The target is a HicA family toxin from an actinomycete, part of a type II toxin-antitoxin system. The site spans parts of two helices, short stretches of strand and the adjoining loops, mixing charged side chains with hydrophobic ones.

Target sequence: MPVLVMAPLTSATMGEQWPSLRGRRMRAILERLCGDPVRREGSHCTFRSPKTGELFTFAYHDNREIRGHMVRRILVVDVGLKTEEARREAR

The starting binder is a nanobody: QVQLVESGGGLVQPGRSLRLSCAASGYRYGKYWMAWYRQAPGKQRELVASIFGDRPPEYADSVKGRFTISRDNGKNTVYLQMNSLKPEDTAVYYCNVHRSNYWGQGTQVTVSS

The two are predicted to dock like this:
């Protein structure tokens, strides 16, 4: 058997560099950045991306934390912020 | 609720300048999408200039070098400086924030001899 070369493991979690947020705080951030949701159904809010104009849905549950990597993904991909902008808005 | 009030339009001769203002009232004034659109009679509303966050502004090809969008976040106001105006710039000008469906009344710009 050939000697296994150990591949580097990616152990960094983006959540440790990004705050986890409670769902209601994330919604408040989205309302500041995107305006009022275009639709609200239960725990689901639909926002319009200020960068692209496309709709995206945010689901939150009371007191449940949204992991930091998801906070980053929503702000960077859905809202359309650069990483540094998103980090400032997530504080 | 957000309200948008555009002002600064008027009748001017070709080659002159105007400065448009858009006052947004409401808690959710959006610094990440601020834009000017225009609509000439019989045409669809078209994007003229936009700011998204801290990025450089973007412009329609027809206005590059002549128009400048800017903002004053302290006053919740966005501006459009319009230089070297041409008859084809004649339109009602509207501002927009958040890419929302909220539109003000607009301000008429007429460029004519």
């Amino acid at each position: 058997m050939p000697v296994l070369v150990m591949a580097p493991l990616t152990s960094a979690t983006m959540g440790e560099q990004w705050p986890s947020l409670r769902g209601r705080r994330m919604r408040a951030i989205l309302e500041r950045l995107c305006g009022d949701p275009v639709r609200r159904e239960g725990s689901h809010c639909t926002f319009r991306s200020p960068k692209t104009g496309e709709l995206f849905t945010f689901a939150y549950h009371d007191n449940r934390e949204i992991r930091g990597h998801m906070v980053r993904r929503i702000l960077v991909v859905d809202v359309g912020l650069k990483t540094e902008e998103a980090r400032r808005e997530a504080r | 609720q957000v309200q948008l009030v555009e002002s600064g339009g008027g009748l001017v001769q070709p080659g002159r300048s105007l400065r448009l203002s858009c006052a947004a009232s409401g808690y959710r004034y959006g610094k990440y999408w601020m834009a000017w659109y225009r609509q000439a009679p019989g045409k669809q509303r078209e994007l003229v200039a936009s700011i998204f966050g801290d990025r450089p502004p973007e412009y329609a090809d027809s206005v590059k070098g002549r128009f400048t969008i800017s903002r004053d976040n302290g006053k919740n106001t966005v501006y459009l400086q319009m230089n070297s105006l041409k008859p084809e710039d004649t339109a009602v000008y509207y501002c927009n924030v958040h890419r929302s469906n909220y539109w003000g009344q607009g301000t008429q710009v007429t460029v004519s001899s």

Numbering runs sequentially along each chain, without an antibody scheme. All structures and effects on binding here are computed predictions, not measurements. Each design is compared with the baseline, the best design so far, which is initially the starting nanobody.

## Design 1: Trp33

Changing tryptophan 33 to threonine in CDR1 is expected to hurt greatly. The indole ring lies against the target's Pro50, and with threonine the nanobody cannot be placed reliably. A small, polar side chain probably cannot replace that ring-on-ring contact.

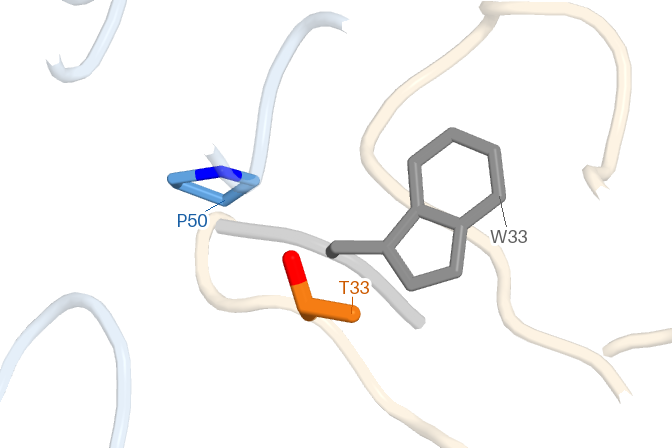
Tryptophan 33 (gray) to threonine (orange), beside the target's Pro50 (blue). Throughout, dashed lines are the polar contacts of just the one model drawn; the text goes by what most predictions agree on, which may be fewer bonds.

## Design 2: Tyr32

With tyrosine 32 to lysine, also in CDR1, the nanobody is expected to be a much weaker binder. Tyrosine touches the target's Leu33 and Leu81 and both contacts and hydrogen-bonds to Glu89. Lysine leaves the binding mode uncertain; a long, charged side chain may sit poorly beside the leucines.

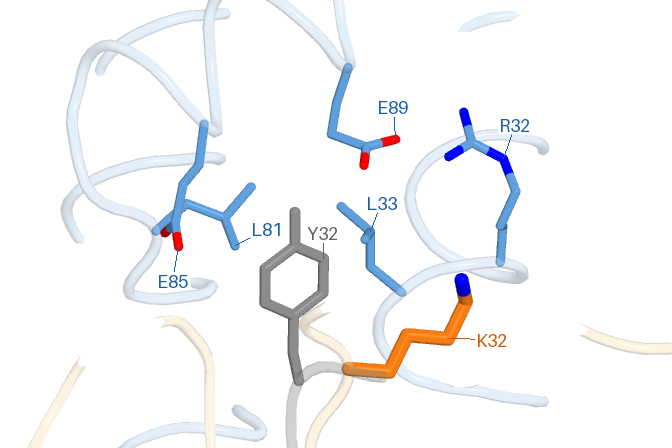
Tyrosine 32 to lysine, with target Arg32, Leu33, Leu81, Glu85 and Glu89.

## Design 3: Phe52

Substituting phenylalanine 52 to asparagine in CDR2 is expected to hurt badly. The ring nestles against the target's Pro50, Lys51, Gly80 and Leu81, bridging two loops. Asparagine yields no dependable complex, presumably because a short amide cannot supply that nonpolar surface.

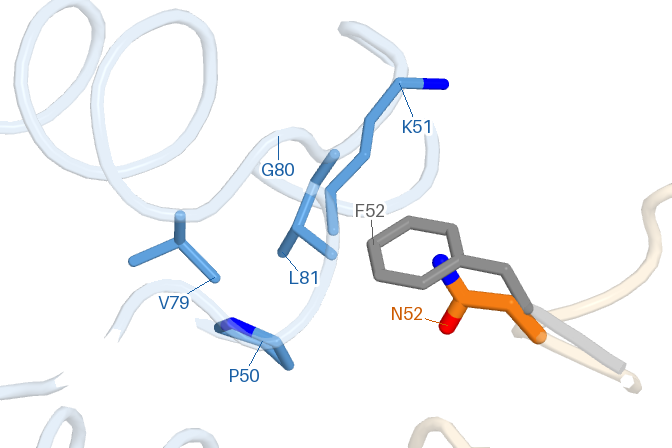
Phenylalanine 52 to asparagine, overlaid on the earlier pose, with target Pro50, Lys51 and Val79 to Leu81.

## Design 4: Glu58

Glutamate 58 to phenylalanine, in CDR2, is expected to give a far weaker binder. The glutamate has no persistent contact with the target, yet the variant cannot be positioned with confidence. The contacts do not explain this.

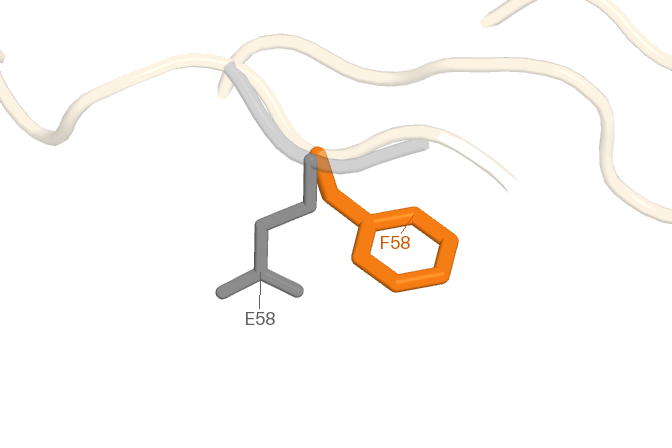
Glutamate 58 to phenylalanine, overlaid on the earlier pose, with no target residue near enough to draw.

## Design 5: Arg28

Arginine 28 to glycine, in CDR1, is expected to make little difference. Salt bridges to the target's Glu31 and Asp36 disappear, while the nanobody's His98 gains a hydrogen bond to the target's Leu33 backbone. Those bridges seem dispensable, and the baseline keeps arginine.

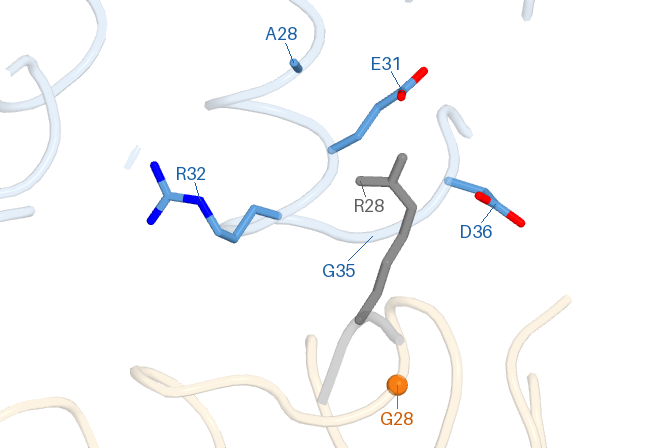
Arginine 28 to glycine, with target Ala28, Glu31, Arg32, Gly35 and Asp36.

## Design 6: Arg99

In CDR3, arginine 99 to phenylalanine is expected to hurt. Arginine lies along the target's Pro50, Lys51 and Thr52, hydrogen-bonding to the backbone of Pro50 and Lys51. Phenylalanine has no side-chain donor, which may be why no convincing complex emerges.

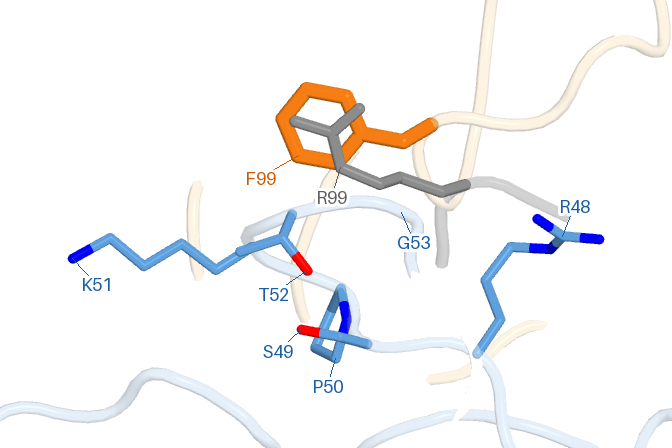
Arginine 99 to phenylalanine, beside target Arg48 to Gly53.

## Design 7: Asp54

A weaker binder is expected from aspartate 54 to valine in CDR2. Aspartate forms a salt bridge with the target's Arg88, despite lying near the like-charged Glu85. Valine only grazes these residues, so losing the bridge apparently outweighs any relief from repulsion.

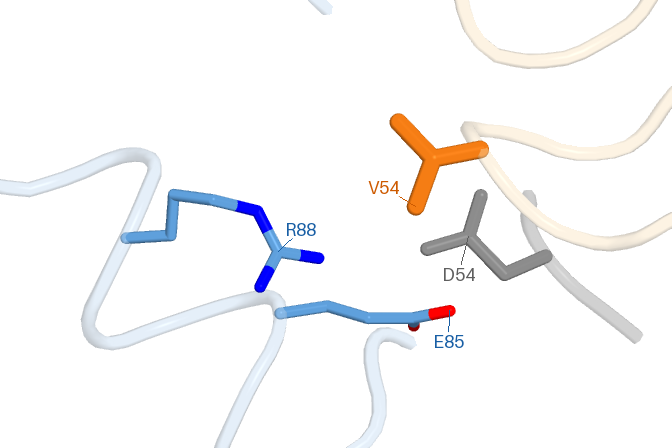
Aspartate 54 to valine, with target Glu85 and Arg88.

## Design 8: Arg99

Arginine 99 to methionine is expected to hurt. Methionine reaches the target's Pro50 and Gly53 but loses arginine's backbone hydrogen bonds. In CDR1, Tyr27 now touches the target's Asp36, and Lys31 makes a main-chain hydrogen bond with the target's Arg32, though their like charges come close. These additions do not appear to compensate.

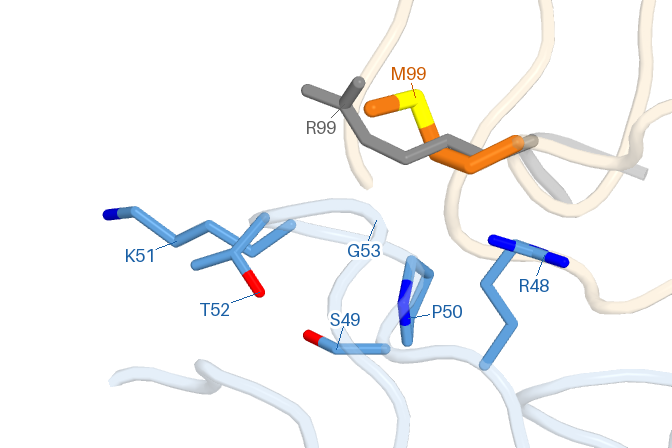
Arginine 99 to methionine, beside target Arg48 to Gly53.

## Design 9: Arg99

The design with arginine 99 to isoleucine is expected to be a weaker binder. Isoleucine rests on the target's Thr52 and Gly53, and CDR1 gains the same contacts as with methionine. The nanobody's Phe52 loses target Leu81, and its His98 loses target Gly35. Nonpolar contact again seems a poor substitute for hydrogen bonding.

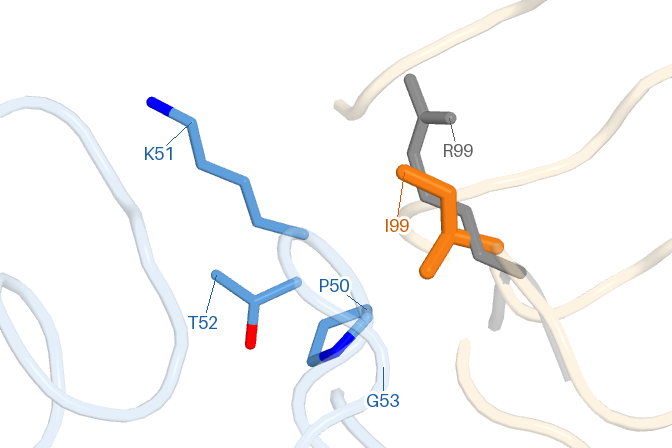
Arginine 99 to isoleucine, with the old binder overlaid on the new pose, beside target Pro50 to Gly53.

## Design 10: Tyr32

Tyrosine 32 to alanine is expected to give a much stronger binder. Alanine gives up tyrosine's packing and its hydrogen bond to the target's Glu89, merely brushing target Arg32 and Leu33. Meanwhile, the nanobody's Phe52 gains contact with target Val79 and its Asp54 with target Glu85, although its Arg99 stops packing against target Pro50. Removing bulk may let CDR2 settle more snugly, something a long lysine would not allow. This becomes the baseline.

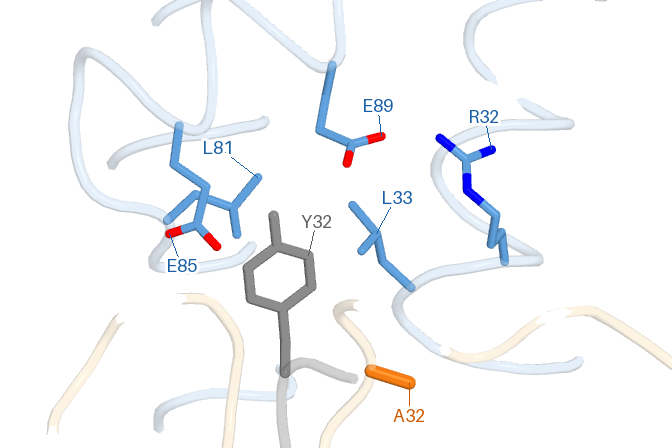
Tyrosine 32 to alanine, with target Arg32, Leu33, Leu81, Glu85 and Glu89.

## Design 11: Asp54

On the Ala32 baseline, aspartate 54 to glutamate is expected to help. Both acids form the salt bridge with the target's Arg88, and both touch its Glu85 and make a backbone hydrogen bond with it. The new contact is between the nanobody's Lys31 and the target's Glu89. The extra methylene may ease the geometry of the bridge. The baseline now carries Ala32 and Glu54.

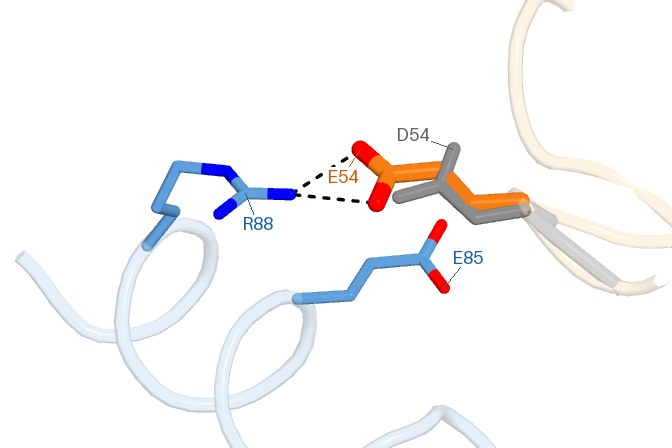
Aspartate 54 to glutamate, with target Glu85 and Arg88.

## Design 12: Glu54

Glutamate 54 to isoleucine is expected to hurt severely. The bridge to the target's Arg88 and the hydrogen bond with Glu85 vanish, leaving only glancing contact with Arg88 and Glu89. The nanobody's Lys31 also loses its salt bridge to target Glu85. As with valine, a branched hydrocarbon seems ill suited to this charged helix face.

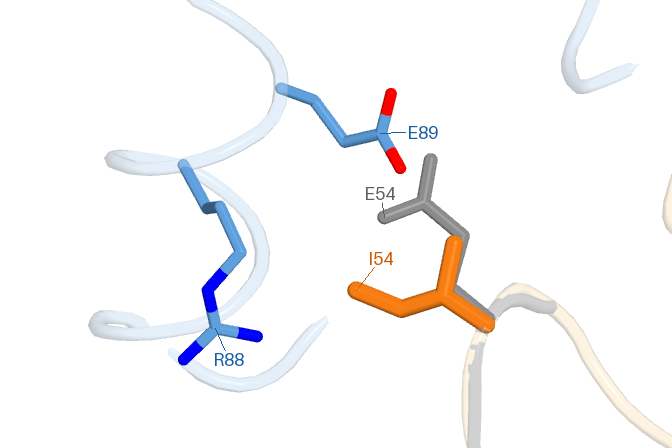
Glutamate 54 to isoleucine, with the old binder overlaid on the new pose, beside target Arg88 and Glu89.

## Design 13: Phe52

With phenylalanine 52 to tyrosine, a far weaker binder is expected. Tyrosine keeps the target's Pro50 and Lys51 and hydrogen-bonds to the Val79 backbone, but no longer packs against Val79, Gly80 or Leu81. The nanobody shifts: its Tyr27 and Arg28 engage target Asp36, while its Lys31 leaves target Glu85 and Glu89. Like asparagine, tyrosine brings polarity to a spot that apparently prefers none.

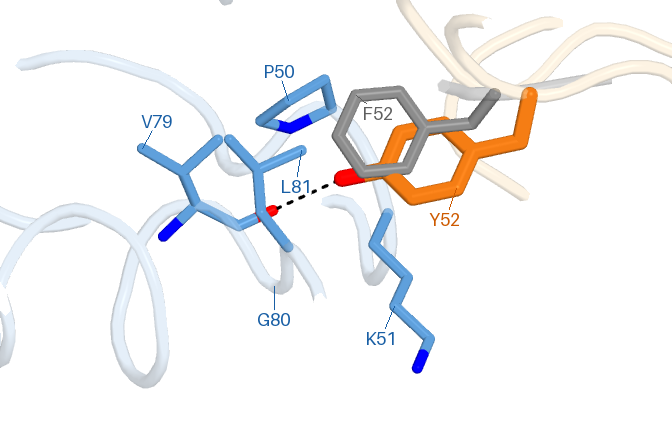
Phenylalanine 52 to tyrosine, with target Pro50, Lys51 and Val79 to Leu81.

## Design 14: Gly53

Glycine 53 to leucine, in CDR2, is expected to hurt. Leucine presses on the target's Glu85, which glycine scarcely reaches. The nanobody's Lys31 switches its salt bridge from Glu85 to target Glu89, and its Arg55 pairs with Glu85 instead. The nanobody's Phe52 also loses target Lys51. The added bulk probably crowds this charged network.

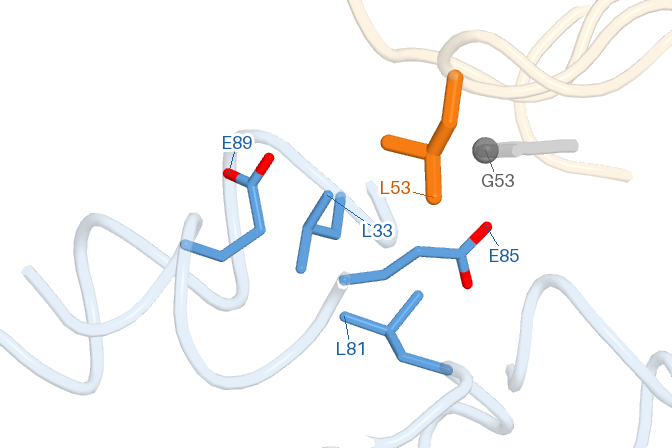
Glycine 53 to leucine, with target Leu33, Leu81, Glu85 and Glu89.

## Design 15: Tyr27

Tyrosine 27 to phenylalanine, in CDR1, is expected to be roughly neutral. Tyrosine has no stable target contact, and phenylalanine only skims the target's Arg32. The hydroxyl seems to matter little, and the baseline retains tyrosine.

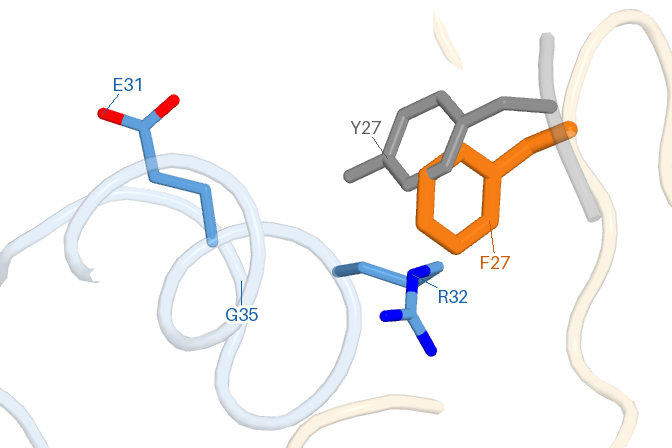
Tyrosine 27 to phenylalanine, with target Glu31, Arg32 and Gly35.

## Design 16: Ala32

Alanine 32 to leucine is expected to produce a much weaker binder. Like alanine, leucine hardly meets the target's Arg32 and Leu33. The losses lie elsewhere: the nanobody's Lys31 parts from target Glu85 and Glu89, and its Phe52 from target Val79. Taken with tyrosine and lysine, this suggests that size is the main constraint here.

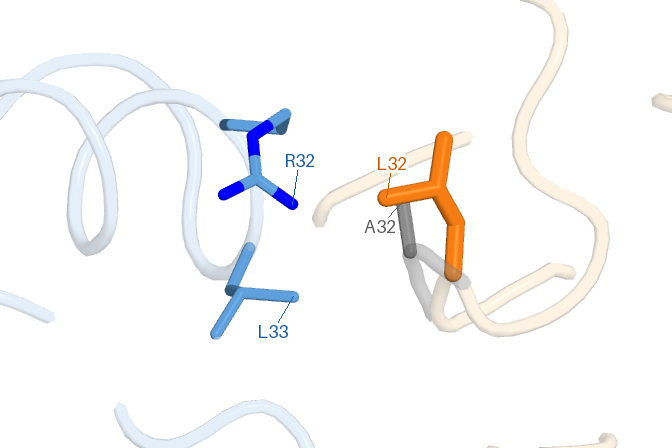
Alanine 32 to leucine, with target Arg32 and Leu33.

## Design 17: Arg99

On the current baseline, arginine 99 to phenylalanine is expected to hurt greatly. Arginine now lies against the target's Arg48 and Gly53 and hydrogen-bonds to the backbone of Ser49, Pro50 and Lys51. Phenylalanine only rests on Pro50. The nanobody's Lys31 and Phe52 suffer the same losses as with Leu32, suggesting that this anchor steadies the wider interface.

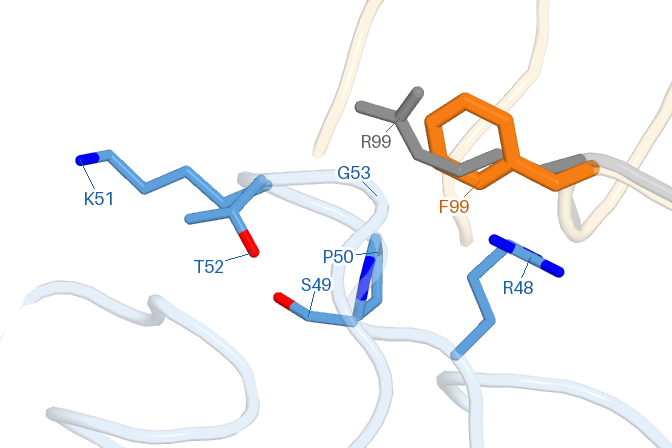
Arginine 99 to phenylalanine, beside target Arg48 to Gly53.

## Design 18: Arg28

No real change is expected from arginine 28 to lysine. In this baseline, either side chain makes only marginal contact with the target's Arg32, consistent with the tolerance of glycine. Arginine stays.

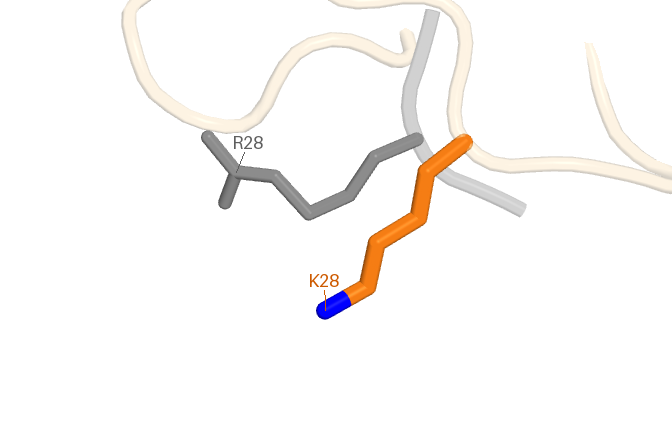
Arginine 28 to lysine, with no target residue near enough to draw.

## Design 19: Arg99

Arginine 99 to lysine is expected to give a weaker binder. Lysine touches the target's Pro50 and keeps the backbone hydrogen bonds to Pro50 and Lys51, but misses Ser49, Arg48 and Gly53. The nanobody's Lys31 loses target Glu89, and its Phe52 loses target Val79. Charge alone seems insufficient; arginine's broad guanidinium can reach more backbone carbonyls.

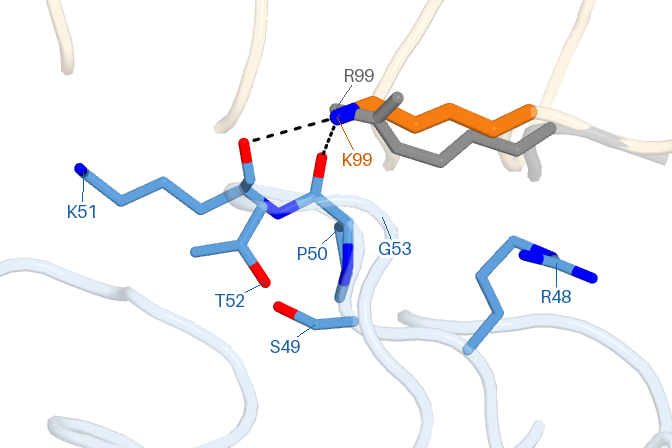
Arginine 99 to lysine, beside target Arg48 to Gly53.

## What this target wants

The best design is design 11, which carries tyrosine 32 to alanine and aspartate 54 to glutamate. It is expected to be a much stronger binder than the starting nanobody, and its interface is predicted with confidence.

Final sequence: QVQLVESGGGLVQPGRSLRLSCAASGYRYGKAWMAWYRQAPGKQRELVASIFGERPPEYADSVKGRFTISRDNGKNTVYLQMNSLKPEDTAVYYCNVHRSNYWGQGTQVTVSS

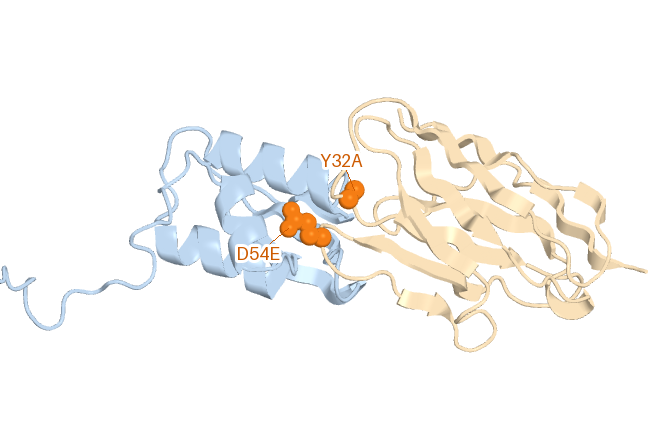
The final complex, with the target pale blue, the nanobody pale orange and the substituted side chains as orange spheres.

The predictions favor a nanobody with tryptophan at 33 against the target's Pro50, and phenylalanine at 52 bridging the target's Pro50–Lys51 and Val79–Leu81 segments. They favor arginine at 99, hydrogen-bonding to the target's backbone from Ser49 to Lys51, and an acid at 54, preferably glutamate, facing the target's Arg88. Positions 32 and 53 do best small, as alanine and glycine. The nanobody's Lys31, Arg55 and His98 also contact the target but were never varied, while positions 27 and 28 tolerate the substitutions tried.

The predictions argue against bulk at 32 or 53, a small polar residue at 33, polar groups at 52, branched hydrophobic residues at 54, and hydrophobic residues or lysine at 99. Phenylalanine at 58 is also disfavored, although that position has no lasting contact with the target.